# A nanobody against a HicB-like antitoxin domain

A histidine on one of the target's strands stands out at this site: in the starting model, the binder's CDR3 loop meets it with both backbone and side chains. The target is the HicB-like antitoxin of toxin-antitoxin system domain-containing protein from an Acidobacteriota bacterium, and the binder is a nanobody of 120 residues.

Target sequence: MQLHAVQVPVSAPVLVECIFWPEDDAWKGASQELSLSVHGSNFEETKRNMEAALQIYIQSVLHNHKTRQRKRD

Starting nanobody: EVQLVESGGGVVQPGGSLRLSCAASGFTISDTSMYWYRQAAGIERELIARITRKGSILYVDSVKGRFTISRDNSENTMYLQMNSLRAEDTGLYYCAKTVRLGYVLDSNIWGQGTLVTVSS

Co-folded model of the target and the binder:
Amino acid sequence: MQLHAVQVPVSAPVLVECIFWPEDDAWKGASQELSLSVHGSNFEETKRNMEAALQIYIQSVLHNHKTRQRKRD
Amino acid sequence: EVQLVESGGGVVQPGGSLRLSCAASGFTISDTSMYWYRQAAGIERELIARITRKGSILYVDSVKGRFTISRDNSENTMYLQMNSLRAEDTGLYYCAKTVRLGYVLDSNIWGQGTLVTVSS
Repeated sequence: MQLHAVQVPVSAPVLVECIFWPEDDAWKGASQELSLSVHGSNFEETKRNMEAALQIYIQSVLHNHKTRQRKRD
Repeated sequence: EVQLVESGGGVVQPGGSLRLSCAASGFTISDTSMYWYRQAAGIERELIARITRKGSILYVDSVKGRFTISRDNSENTMYLQMNSLRAEDTGLYYCAKTVRLGYVLDSNIWGQGTLVTVSS
């Protein structure tokens, strides 16, 4: 019996509630649920920065899960 | 070392008042935005008020008109005057400052929190 090991790509849209507000000469964005915060020079840039930060965060959560599955306590 | 120490929490009746303090060390509070957050049992911390470096003030709707944020730069201390307190104001109150982690990411430095209980 042969085992076939392949990588399967996954794409799943996720909606994350975020708040955005101005701060003097800049903007801030936050996901309070995920404790994730970003800054930018205007609202659109700050929203793009949050989108990128969320992608990195989600990938890091999956990586940490894979590491825990391999580790022995 | 940057430290924030909250104080002034306690038990009050509905309609009562408390003044919270946030004593800062290791940095100058007027050089950065300063924040008040609160956390009720079973939920995440929520932003309630912020004062920026230039003195611009933000309140969330649930506290607007009842709470007043201020700072005394000579004492390196931020305050939150809380009036007309309600049961839903019960929670652990934190002050915070933001630090940049990189080009886009921020993190907060938190105090230990001070407990406010509003009960009859």

The histidine is the target's H39. Nearby, CDR1 and CDR2 face the target's W21 and its acidic run of E23, D24 and D25. Numbering is sequential along each chain and follows no antibody scheme.

All structures and binding changes here come from computer prediction, not from laboratory measurement. Each variant alters the working design, meaning the best nanobody so far, and is compared with it.

## The loops beside the target's H39 and D24

What happens with R to L at position 100 together with L to N at position 105?

The pair is predicted to be severely damaging. In the working design, CDR3's R100 rests against the target's H39, while L105 only grazes the target's S37, V38, H39 and A53. The variant cannot be placed reliably on the target, so its contacts are unknown, and neither substitution can be blamed alone.

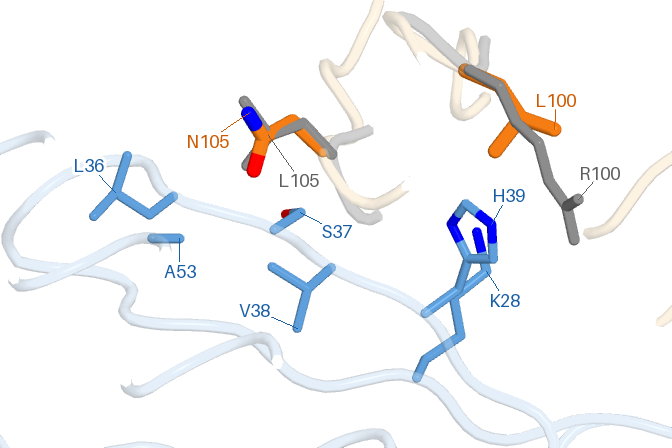
R to L at position 100 and L to N at position 105 near the target's S37, V38, H39 and A53, with old side chains gray, new ones orange and target residues blue. These views use one predicted model apiece and draw its polar contacts as dashes; some don't hold up in repeat predictions, and the text doesn't count them.

How does S to T at position 56 fare?

This CDR2 substitution is predicted to be damaging. The binder's S56 makes only glancing contact with the target's D24, and with threonine no dependable complex emerges. The added methyl group might crowd the loop, but so slight a contact does not explain the result.

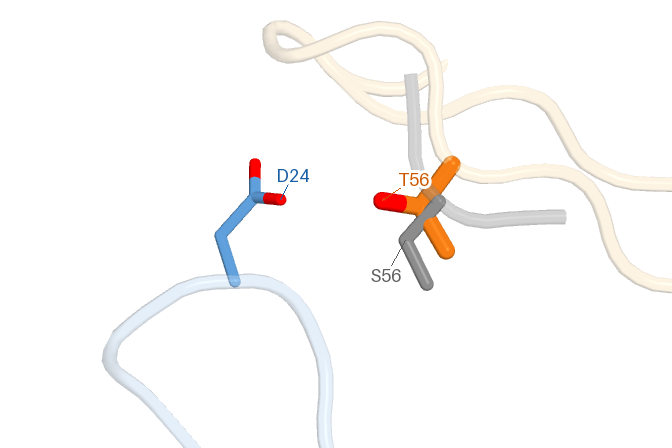
S to T at position 56, beside the target's D24.

What about L to G at position 105?

It is predicted to be damaging, and the binder's placement becomes uncertain. Because the leucine hardly reaches the target, lost contact is a weak explanation. Glycine may instead loosen CDR3 between V104 and D106, whose backbones pair with the target's strand.

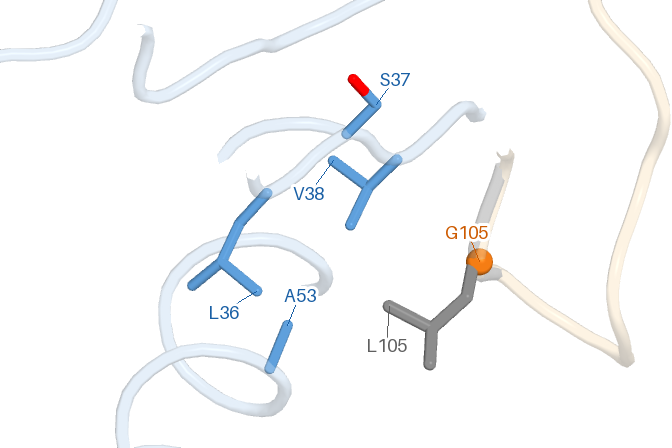
L to G at position 105, near the target's L36, S37, V38 and A53.

What does T to H at position 52 do?

The prediction is that it is severely damaging. The binder's T52 lies against the target's E23 and D24 and hydrogen bonds to D24. Histidine yields no trustworthy arrangement, plausibly because its ring is too large for a spot that suits a short hydroxyl side chain. The starting nanobody remains the working design.

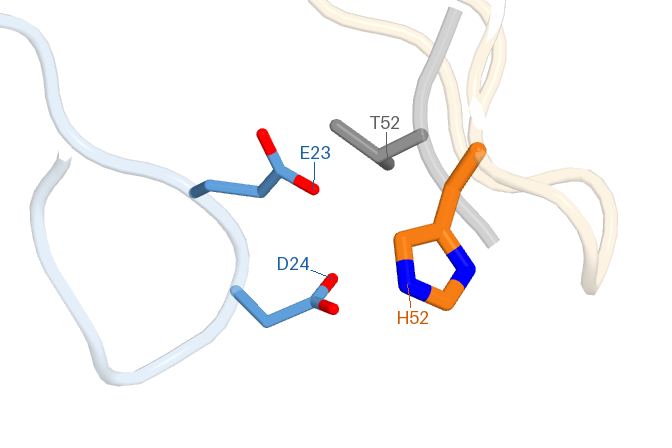
T to H at position 52, with the target's E23 and D24.

## Around the target's E23 and K28

What follows from T to D at position 98?

This CDR3 substitution is predicted to be advantageous, and it enters the working design. Threonine only brushes the target's K28, whereas aspartate forms a salt bridge with it. That attraction seems to outweigh the nearby like charge of the target's E23. Elsewhere, the binder's Y35 and D106 gain packing on the target's E23 and V38 respectively, while framework residue L47 loses a backbone hydrogen bond to the target's Q32.

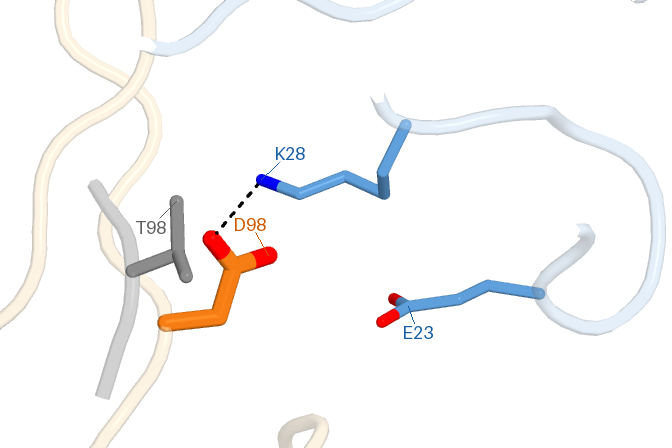
T to D at position 98, with the target's E23 and K28.

How do S to N at position 33 and Y to K at position 35 fare together?

They are predicted to be severely damaging. Both original CDR1 residues hydrogen bond to the target's E23, and Y35 also lies against its W21 and E23. No reliable complex is obtained. Losing the aromatic ring is a possible cause, but this variant cannot separate the two substitutions.

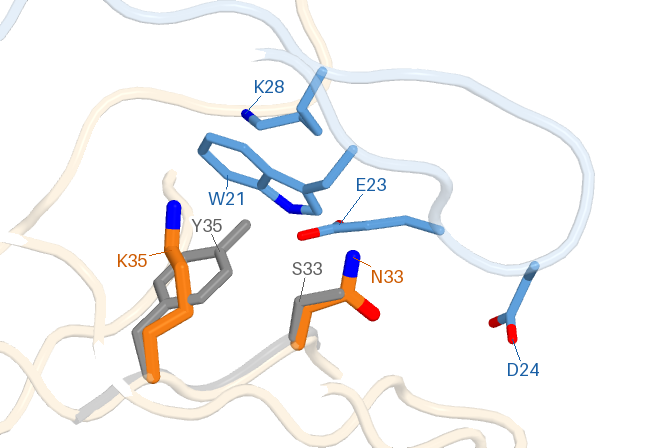
S to N at position 33 and Y to K at position 35, laid onto the earlier design's pose near the target's W21, E23, D24 and K28.

## CDR3 along the target's H39 strand

What comes of R to Y at position 100 with Y to L at position 103?

This combination is predicted to be severely damaging, leaving no credible placement. The binder's R100 packs against and hydrogen bonds to the target's H39 at this stage, while Y103 has a backbone hydrogen bond to it. Tyrosine may fail to match arginine's flexible reach, though the leucine could also be responsible.

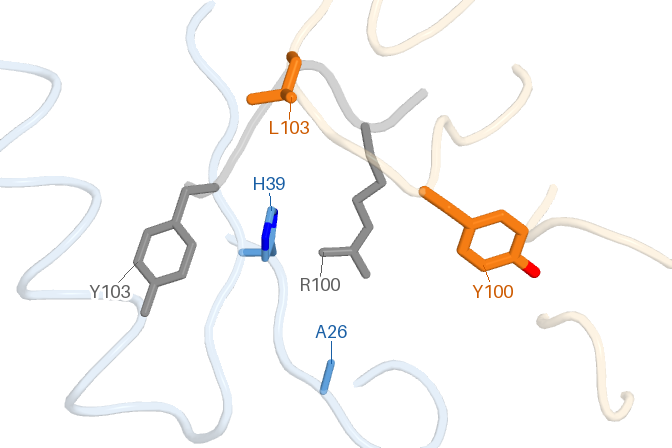
R to Y at position 100 and Y to L at position 103, laid onto the earlier design's pose near the target's A26 and H39.

And Y to S at position 103?

Serine is predicted to be advantageous and is carried forward. It makes the same backbone hydrogen bond to the target's H39 as tyrosine, so the contacts do not explain the gain. A small polar residue may simply suit this part of the loop.

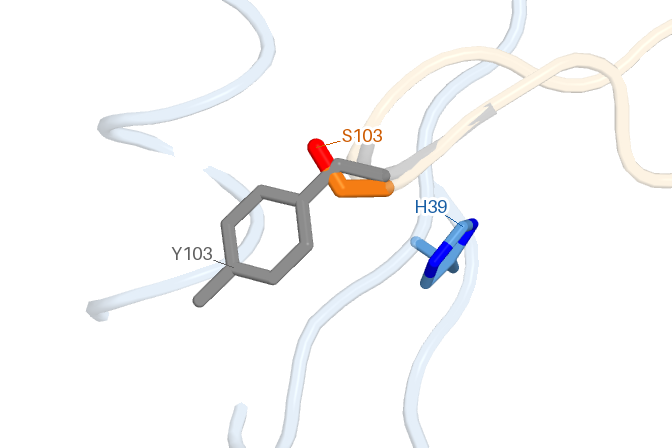
Y to S at position 103, beside the target's H39.

What is the effect of D to T at position 106?

It is predicted to be tolerated, with essentially no change, so the working design keeps aspartate. Threonine gives up the salt bridge to the target's K28 and hydrogen bonds to H39, but it touches both residues and retains backbone pairing with the target's S37. The binder's V104 also loses a hydrogen bond to H39. New hydrogen bonds from the binder's Y35 to K28 and its R100 to H39 may compensate.

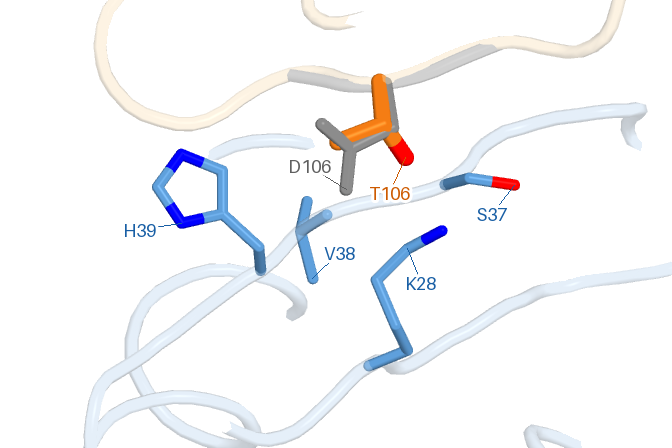
D to T at position 106, with the target's K28, S37, V38 and H39.

## CDR1 and CDR2 at the acidic patch

How does S to Y at position 33 turn out?

Tyrosine here is predicted to be severely damaging. The serine hydrogen bonds to the target's E23, and the variant has no dependable fit. Tyrosine also carries a hydroxyl, but at the end of a large ring that probably overshoots this partner.

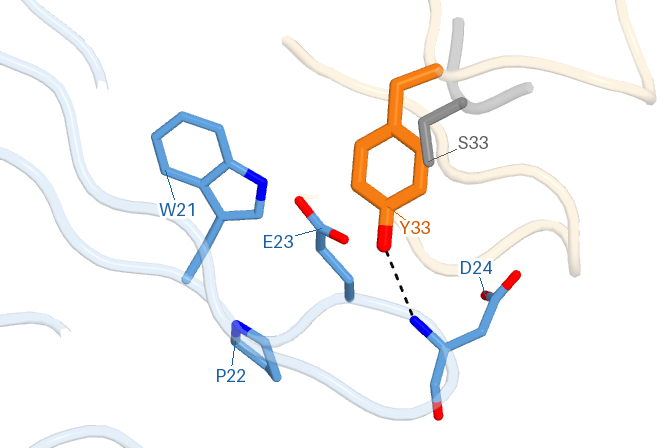
S to Y at position 33, near the target's W21, P22, E23 and D24.

What about T to R at position 52 combined with R to L at position 100?

Together they are predicted to be severely damaging. The original residues touch separate parts of the target, T52 at E23 and D24 and R100 at H39, and the new contacts cannot be read with confidence. Arginine complements the patch in charge but may be too long. Neither substitution is tested alone, so the cause stays open.

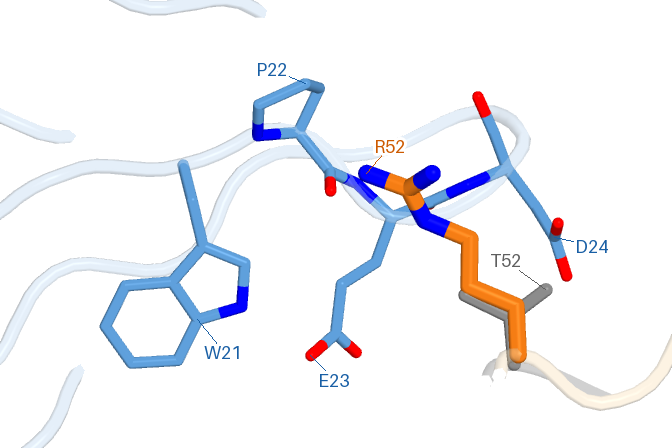
T to R at position 52, laid onto the earlier design's pose near the target's W21, P22, E23 and D24.

What does Y to K at position 35 do by itself?

Alone, it is predicted to be severely damaging. Tyrosine packs against the target's W21 and E23 and hydrogen bonds to E23, whereas lysine holds no lasting contact. The binder's L47 also leaves W21, and its R50 trades a hydrogen bond to the target's P22 backbone for a salt bridge with E23. Positive charge appears to be no replacement for the ring and its hydroxyl.

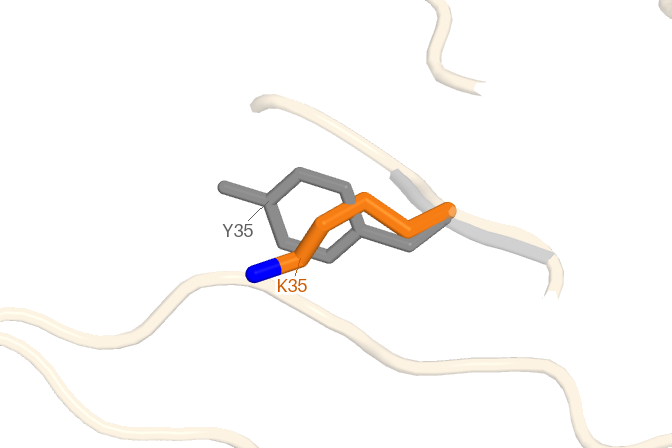
Y to K at position 35, with the old binder laid onto the new pose and no target residue near enough to draw.

How does T to S at position 52 compare?

Serine is predicted to be tolerated, about level with threonine, which stays. It keeps the hydrogen bond to the target's D24 but loses the packing on E23 and D24. Among other shifts, the binder's R50 gains a salt bridge with E23. A small hydroxyl side chain seems to be enough here.

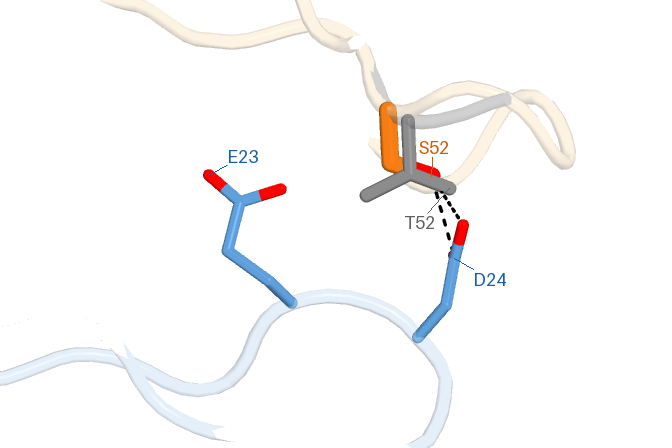
T to S at position 52, with the target's E23 and D24.

And K to R at position 54?

This substitution is predicted to be tolerated, making no real difference, and lysine is retained. Both residues lie against the target's D24, make a backbone hydrogen bond to it and form a salt bridge with the target's D25. Either long, positive side chain appears to serve.

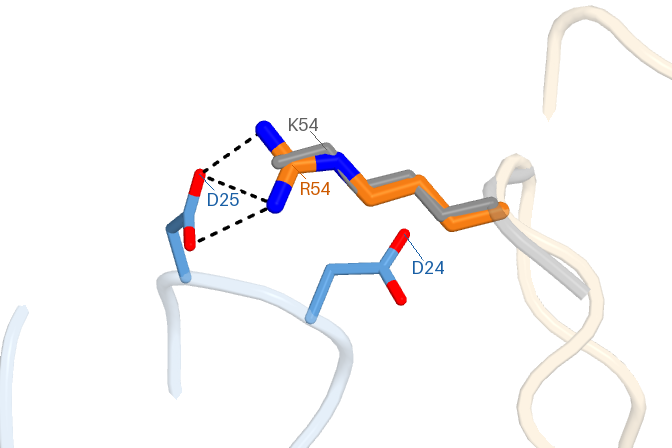
K to R at position 54, with the target's D24 and D25.

## Where the target's strand meets its helix

What happens with R to V at position 50 and V to F at position 104?

The pair is predicted to be advantageous, and both join the working design. In CDR2, V50 still touches the target's E23 but lacks arginine's hydrogen bond to the P22 backbone. In CDR3, F104 keeps valine's backbone hydrogen bonds to the target's H39 and its packing on V38 and N49, and extends to the helix residues A52 and A53. The binder's L105 now rests on A53 too, and its S56 hydrogen bonds to the target's D24. Small alanines offer a surface that a ring can cover, which may explain the gain, although neither substitution is isolated.

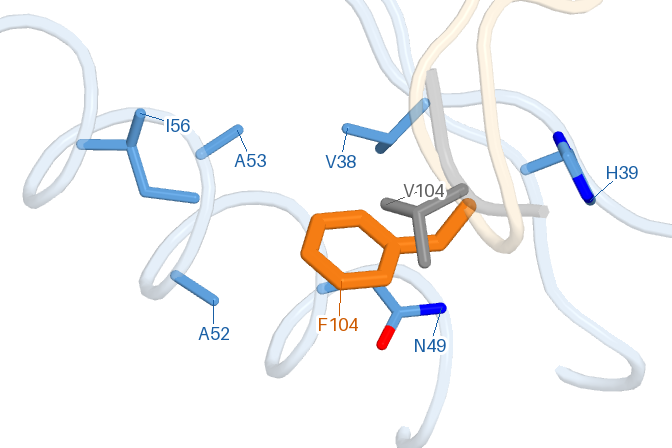
V to F at position 104, with the target's V38, H39, N49, A52, A53 and I56.

What results from D to F at position 98 with F to Y at position 104?

The two are predicted to be tolerated, with little net change, and are not adopted. F98 scarcely reaches the target's K28 and E23, removing both a salt bridge and a likely repulsion. Y104 keeps the phenylalanine's contacts except with the target's A52. Some other contacts lapse, including that of the binder's Y35 with the target's W21. The salt bridge thus seems dispensable in this combination, though the contacts do not explain why the losses cost so little.

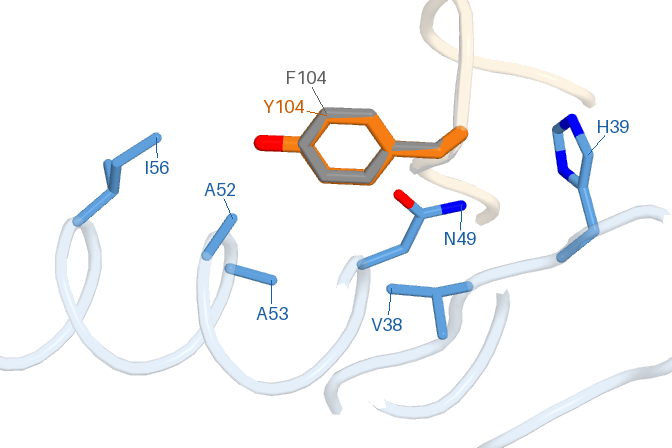
F to Y at position 104, with the target's V38, H39, N49, A52, A53 and I56.

How does D to W at position 106 fare?

Tryptophan is predicted to be severely damaging, so aspartate stays. Backbone pairing with the target's S37 and packing along the strand survive, but the salt bridge to its K28 and hydrogen bonds to its H39 disappear. The binder's R100 and S103 also lose their contacts with H39, and S56 its bond to the target's D24. Since uncharged threonine is tolerated here, bulk is a likelier cause than lost charge.

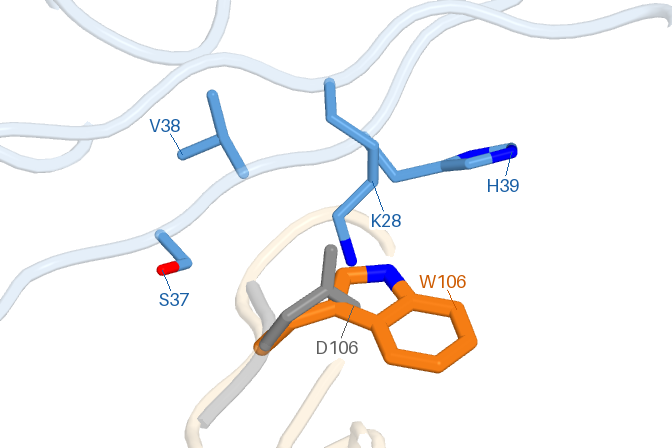
D to W at position 106, with the target's K28, S37, V38 and H39.

## The whole interface

The best design overall carries R to V at position 50, T to D at position 98, Y to S at position 103 and V to F at position 104. Its predicted binding is far better than that of the starting nanobody, and its interface is modelled with moderate confidence.

Its sequence: EVQLVESGGGVVQPGGSLRLSCAASGFTISDTSMYWYRQAAGIERELIAVITRKGSILYVDSVKGRFTISRDNSENTMYLQMNSLRAEDTGLYYCAKDVRLGSFLDSNIWGQGTLVTVSS

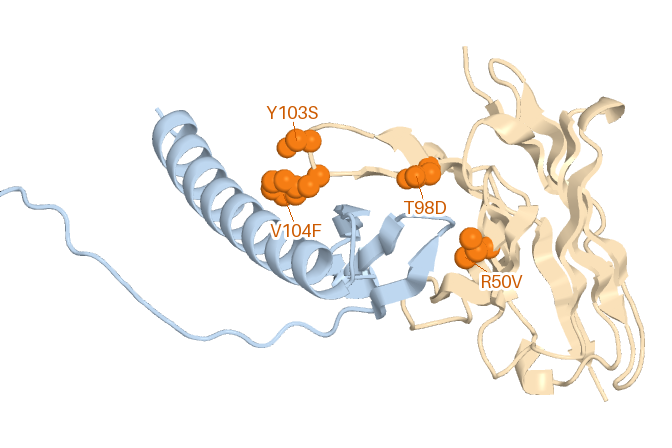
The whole final complex, with the target pale blue, the binder pale orange and side chains that differ from the start as orange spheres.

At the target's W21 and acidic patch, the predictions favor a binder with tyrosine at position 35, serine at 33 and 56, threonine or serine at 52, and lysine or arginine at 54. The binder's L47 and L58 add nonpolar packing against W21, though neither is varied.

Along the target's H39 strand, they favor a CDR3 that pairs through its backbone at positions 104 and 106, with serine at 103 and a compact aspartate or threonine at 106. An aromatic ring at 104, facing the helix, does well in company with valine at 50. Aspartate at 98, near the target's K28, is preferred to threonine but may not be essential.

The predictions argue against bulky side chains at binder positions 33, 52 and 106, lysine at 35, threonine at 56 and glycine at 105. They also favor keeping arginine at 100, with the caution that every variant replacing it carries a second substitution.